# Editing a minibinder against a NucA/NucB deoxyribonuclease

The target is deoxyribonuclease NucA/NucB from Bacteroidales, possibly a single domain of it.

Target sequence: MKEVDADTHKVEVTISKSDYPETGQHIEDAIVSGKPDIVTIARDKAKQNRANSLRGIKTRPKLDRDEWPMAMFKEGGTNADIRHISASDNRGAGSAIGNALIDYPNGTKVKVIIKNR

Starting binder: QKKTVNLLSKEENKALGEEALETFRAYRAGKIKLSKKELKRTLQIIRNVYPPGSPPTKEIEKELKELQ

Predicted starting complex, target first:
């Protein structure tokens, strides 16, 4: 659906820190540091984006290398912000974001909003 | 107008995946019919919820490939 206000996005995704505290904090910090809060769905690029973003960054026990922007977005990849967070938080948030956006095609612009509650 | 979506809890999202897997199995067995759009959505939910290489993601591998 086409944009109807000054912003260039069609969909807002709200992420609650009460549900996903570490993912929510990482995304908020990354946006404050200059990473985008409006991203574009590009599922066909996710594998390459993940490879590019995680190259040279080691895994740690019980932690995942969280990415903002996520690999499923065009803006992900080489310049993504990487943070080790709990695997449970990262995998939960990643699955839920994927499912929240499931009905939207590649090319959909998404604004991500972080709420404290 | 913009659409707002909220994330499911971890438990709710897991339940969504279990339901999708049951739907896929019924479809594969010929017990129900799914449109192409419904099948695509079902497969994507399963992929999102279950880890790569897990039994559920292996079950759907052929159909997932056909979506591309």
């Amino acid at each position: 659906m086409k944009e109807v206000d000054a912003d260039t996005h069609k969909v807002e995704v709200t992420i609650s820190k009460s549900d996903y505290p570490e993912t929510g904090q990482h995304i908020e910090d990354a946006i404050v540091s200059g990473k985008p809060d409006i991203v574009t769905i590009a599922r066909d690029k996710a594998k390459q984006n993940r490879a590019n973003s995680l190259r040279g960054i080691k895994t740690r026990p019980k932690l995942d290398r969280d990415e903002w922007p996520m690999a499923m977005f065009k803006e992900g990849g080489t310049n993504a912000d990487i943070r080790h967070i709990s695997a449970s938080d990262n995998r939960g948030a990643g699955s839920a974001i994927g499912n929240a956006l499931i009905d939207y095609p590649n090319g959909t612009k998404v604004k991500v909003i972080i709420k404290n509650r | 107008q913009k659409k707002t979506v909220n994330l499911l809890s971890k438990e709710e999202n897991k339940a969504l995946g279990e339901e999708a897997l049951e739907t896929f199995r019924a479809y594969r067995a010929g017990k129900i019919k799914l449109s192409k759009k419904e099948l695509k959505r079902t497969l994507q939910i399963i992929r999102n919820v279950y880890p790569p290489g897990s039994p559920p993601t292996k079950e759907i591998e052929k159909e997932l490939k056909e979506l591309q």

All structures and outcomes here are computed predictions, not measurements of binding.

## Trial 1: R41Q

R41Q performs about as well in silico as the starting design, our first reference. Binder R41, in helix 2, lies against target I102 and forms a salt bridge with target D103. Glutamine gives up the packing and the charge but hydrogen-bonds to D103, which may compensate. The reference keeps R41.

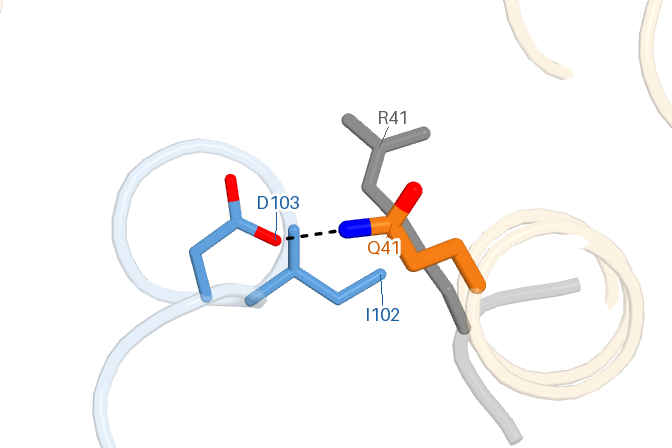
R41Q beside target I102 and D103, with the old side chain gray, the new one orange and target residues blue. In every panel, a dashed line is a polar contact in that particular model; the text goes by what most predictions agree on, which may be fewer bonds.

## Trial 2: R41G

R41G is far less likely to bind, by the model. No reliable bound arrangement emerges. Glycine has no side chain to offer target I102 or D103 and tends to destabilize helices; either could contribute.

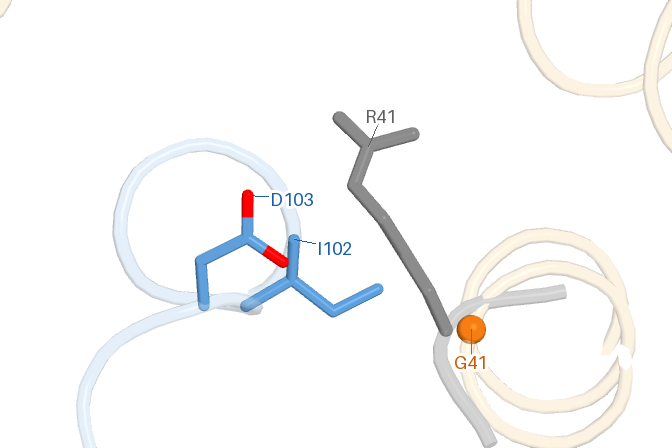
R41G with target I102 and D103.

## Trial 3: R41K

R41K outperforms the reference in silico and is carried forward. Lysine's hydrocarbon stem rests on target I102 while its charged tip pairs with target D103. Arginine makes the same contacts, so they do not explain the gain.

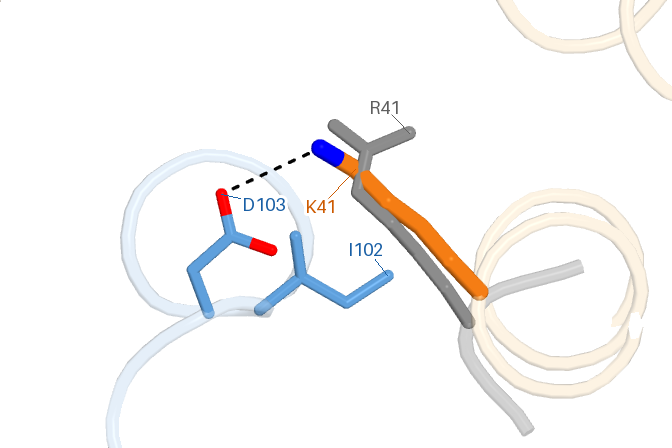
R41K with target I102 and D103.

## Trial 4: K41R and N48W

Together, K41R and N48W underperform severely in silico, leaving no dependable model of the complex. In the reference, binder N48 in helix 2 hydrogen-bonds to target N99 and, through a backbone contact, to target S95. Since the starting design docks with R41, the likelier cause is bulky tryptophan crowding this polar site.

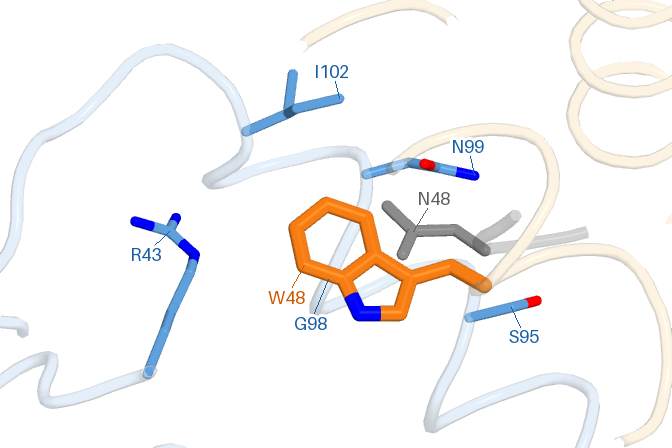
N48W with target R43, S95, G98, N99 and I102.

## Trial 5: K3Y and S9N

K3Y with S9N leaves predicted binding about level, and neither is kept. Binder position 3, in strand 1, retains its backbone hydrogen bonds to target K10 and E12, which need no particular side chain. Tyrosine adds packing against target K10 and Y104, and loop residue N9 settles against target D19, without evident benefit.

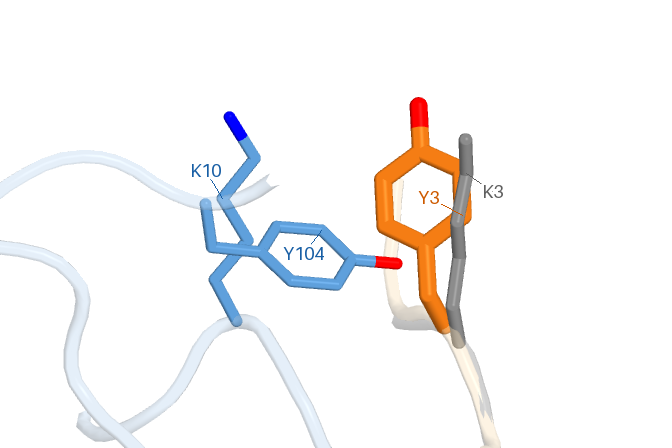
K3Y with target K10 and Y104.

## Trial 6: K3D and N48Y

The pair K3D and N48Y makes binding much less likely, by the model. Binder D3 preserves the strand pairing and hydrogen-bonds to target Y104. Binder Y48 reaches target R43 and lies across G98, N99 and I102, but loses asparagine's hydrogen bonds to S95 and N99.

Elsewhere, backbone hydrogen bonds vanish between binder L7 and target T14, and between binder K10 and target Y20. An aromatic ring at 48 may displace the binder, though the effect of K3D cannot be separated.

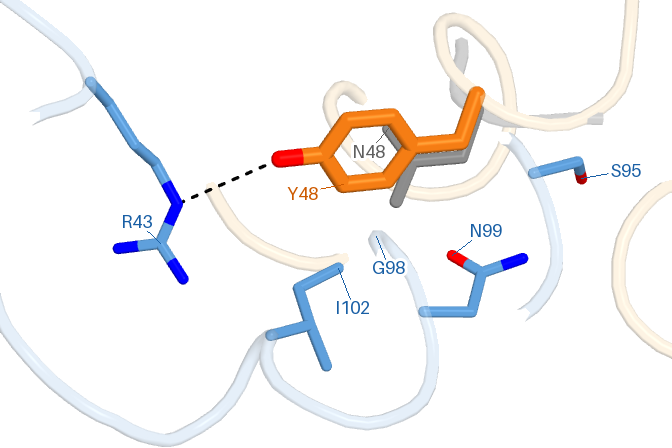
N48Y with target R43, S95, G98, N99 and I102.

## Trial 7: V5Q

V5Q underperforms in silico. Binder V5, in strand 1, pairs its backbone with target E12 and T14 and packs against target A100. Glutamine keeps the pairing but trades the packing for a hydrogen bond to target Y104. A compact, nonpolar side chain that favors strands apparently suits this spot better.

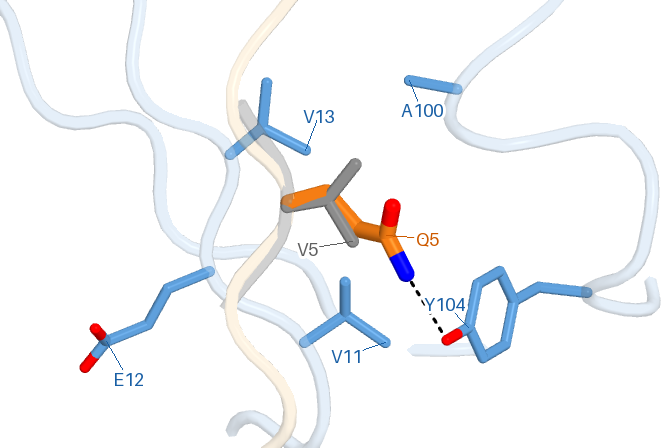
V5Q with target V11, E12, V13, A100 and Y104.

## Trial 8: K2R

With K2R, the model rates binding about as likely as before. Binder K2, in the opening loop, rests against target H9 and K10. Arginine forms a salt bridge with target D7, hydrogen-bonds to H9 and touches E12. Such links may be worth little near a flexible chain end, and K2 stays.

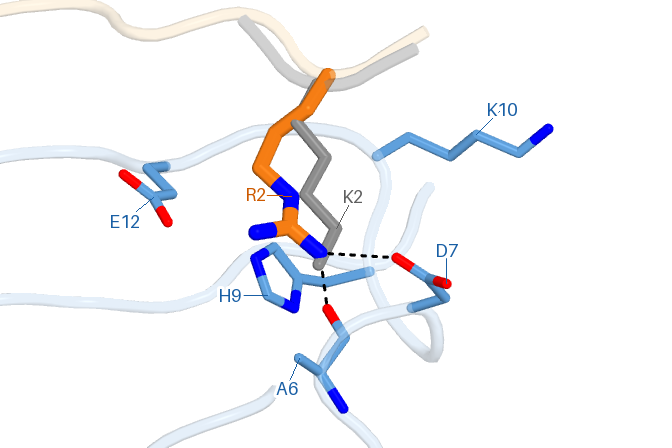
K2R with target D7, H9, K10 and E12.

## Trial 9: N13R

N13R underperforms by a wide margin in silico. Binder N13, in helix 1, hydrogen-bonds to target S95 and N99 and sits against A96. Arginine bonds to target Y20 and S95 but no longer to N99. Binder V5 and L7 also lose backbone hydrogen bonds to target T14, as does binder L8 to Y20. The long side chain seems to push the neighboring segment out of place.

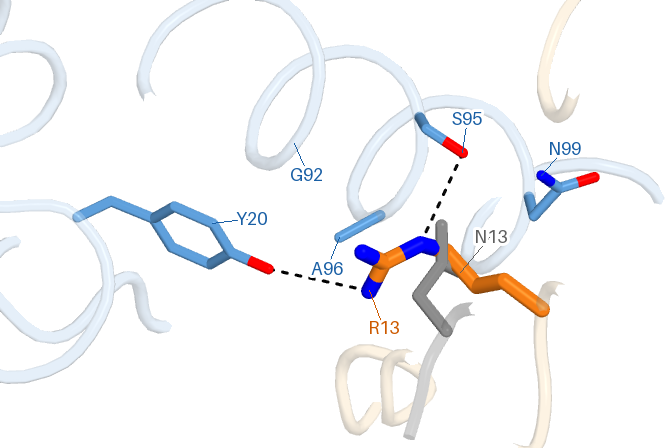
N13R with target Y20, G92, S95, A96 and N99.

## Trial 10: N13Q

N13Q is much less likely to bind, by the model. Glutamine reproduces asparagine's contacts with target S95, A96 and N99, yet the backbone hydrogen bond from binder L7 to target T14 disappears. Both longer residues at 13 cost this bond, suggesting that spacing matters: even one extra methylene may be too much.

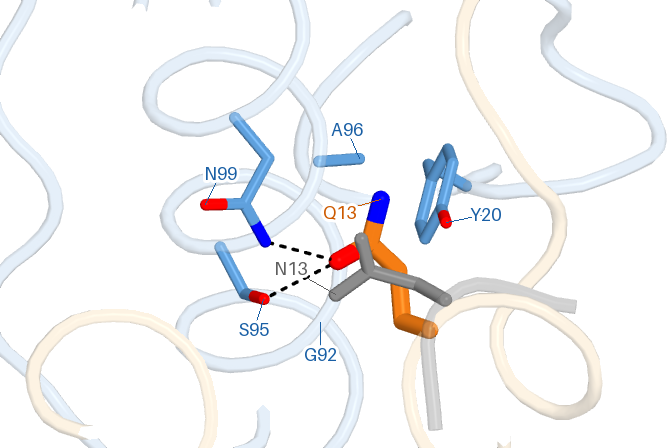
N13Q with target Y20, G92, S95, A96 and N99.

## Trial 11: K41F

K41F underperforms the reference in silico. Phenylalanine still covers target I102, but cannot form a salt bridge or hydrogen bond with target D103. Leaving that carboxylate without its partner is the probable cost.

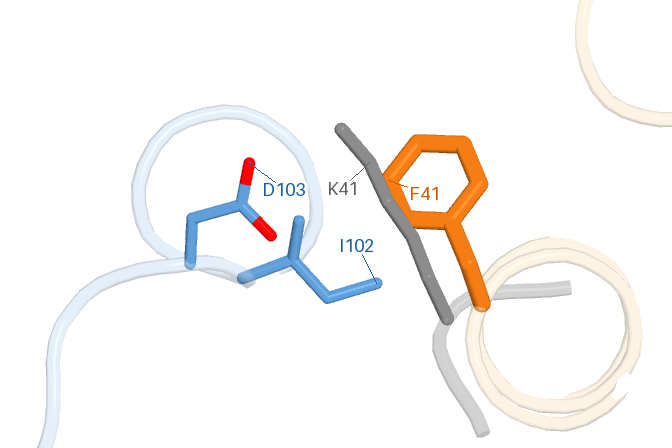
K41F with target I102 and D103.

## Trial 12: K2I and K41R

K2I combined with K41R roughly ties the reference in silico and is not adopted. Binder I2 leans on target E12 in place of H9 and K10, while binder R41 maintains the contacts with target I102 and D103. Either isoleucine offsets the return to arginine, or lysine's advantage at 41 is not robust.

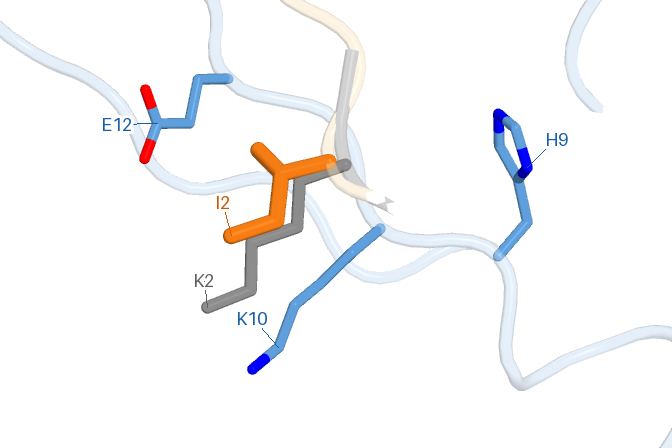
K2I with target H9, K10 and E12.

## Trial 13: K41S

K41S lowers the modelled likelihood of binding. Serine only grazes target I102 and D103, losing both the packing and the salt bridge. Polarity alone seems insufficient without the length to reach D103, which lysine, arginine and glutamine all have.

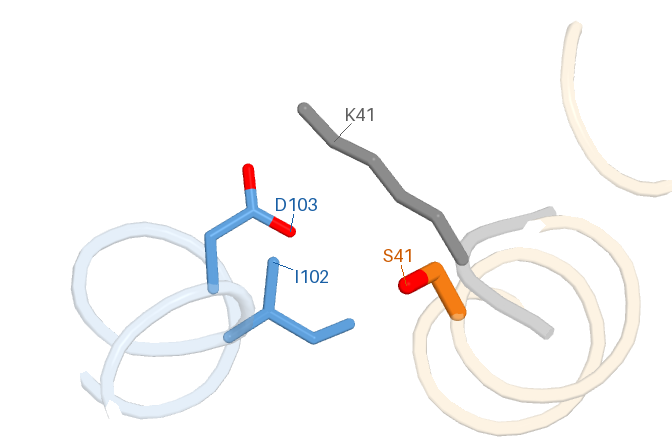
K41S with target I102 and D103.

## Trial 14: T4H and K10P

T4H and K10P together outperform the reference in silico, and both are carried forward. In strand 1, binder T4 hardly meets the target, whereas histidine packs against target E12 and hydrogen-bonds to it.

In helix 1, binder K10 packs against target Y20 and makes hydrogen bonds to Y20 and S88. Proline gives up those bonds and nestles against target D19 and Y20. Its rigid ring often suits the start of a helix, but neither edit can be credited alone.

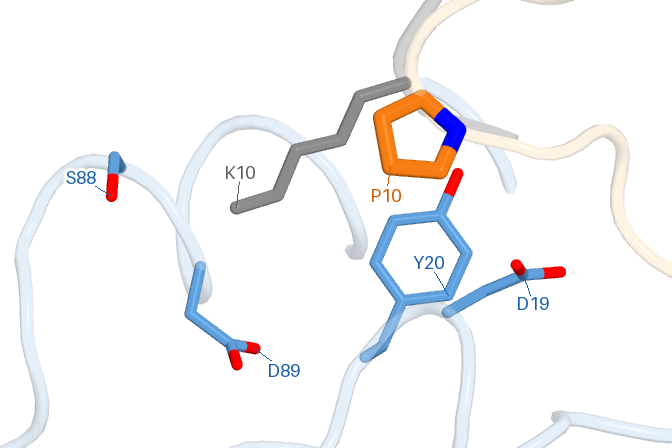
K10P with target D19, Y20, S88 and D89.

## Trial 15: K2Q

K2Q makes no clear difference in silico, so lysine remains. Binder K2 here touches target D7 and H9; glutamine leaves D7 and adds a hydrogen bond to H9. Position 2 again appears tolerant.

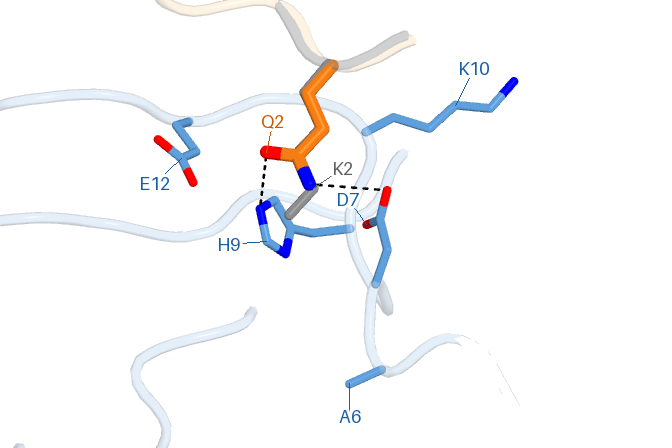
K2Q with target D7, H9, K10 and E12.

## Trial 16: L64W

L64W is more likely to bind, by the model, and joins the reference. Binder position 64 lies in helix 3, where neither leucine nor tryptophan contacts the target consistently. The larger ring might brace the binder's own fold, but the interface contacts offer no explanation.

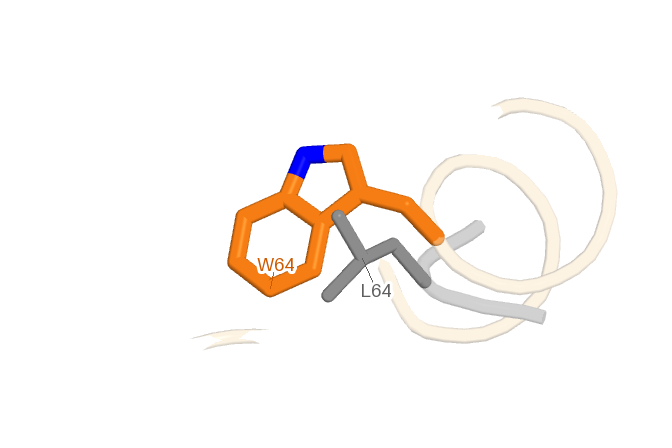
L64W, with no target residue near enough to be drawn.

## Trial 17: N6D and S9L

N6D with S9L sharply underperforms in silico. Binder position 6, in strand 1, only skims the target before and after. Leucine at 9 packs against target D19, while binder P10 loses its contact with that residue. Leucine may crowd the proline, or aspartate may weaken the strand; the paired edits leave the cause open.

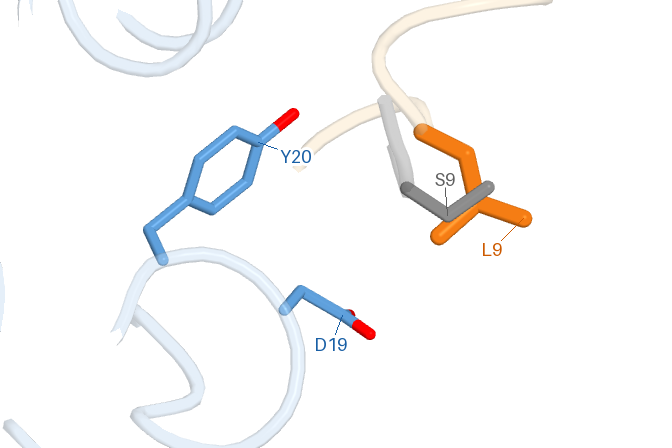
S9L with target D19 and Y20.

## What the target wants from a binder

The best design, from trial 16, carries T4H, K10P, R41K and L64W. It far outperforms the starting design in silico, and its interface is predicted with confidence.

Final binder: QKKHVNLLSPEENKALGEEALETFRAYRAGKIKLSKKELKKTLQIIRNVYPPGSPPTKEIEKEWKELQ

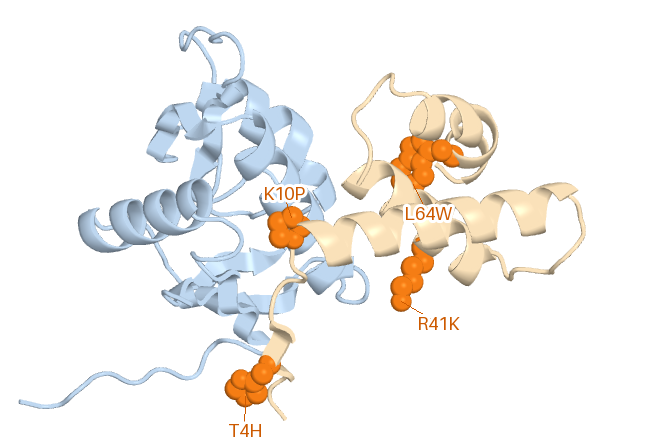
The final complex, with the target pale blue, the binder pale orange and side chains that differ from the start as orange spheres.

The predictions favor a binder strand whose residues 3, 5 and 7 pair through the backbone with target K10, E12 and T14. Nonpolar side chains accompany it: binder V5 against target A100, and binder L7, never varied, among target I15, Y20, A96 and I97.

Along the target helix, the model prefers asparagine at binder positions 13 and 48, bonding to target S95 and N99. Binder position 41 does best with a long side chain ending in a hydrogen-bond donor for target D103, particularly lysine, which also covers target I102. Binder H4 and P10 are favored as a pair, and W64 helps from outside the interface. Position 2 accepts varied side chains.

The predictions argue against longer residues at binder position 13, glutamine at 5, and glycine, serine or phenylalanine at 41. Aromatic rings at 48 and the N6D and S9L combination also look unfavorable, though these appear only in paired edits. Above all, the model tends to disfavor new side-chain contacts that come at the expense of backbone pairing with target T14.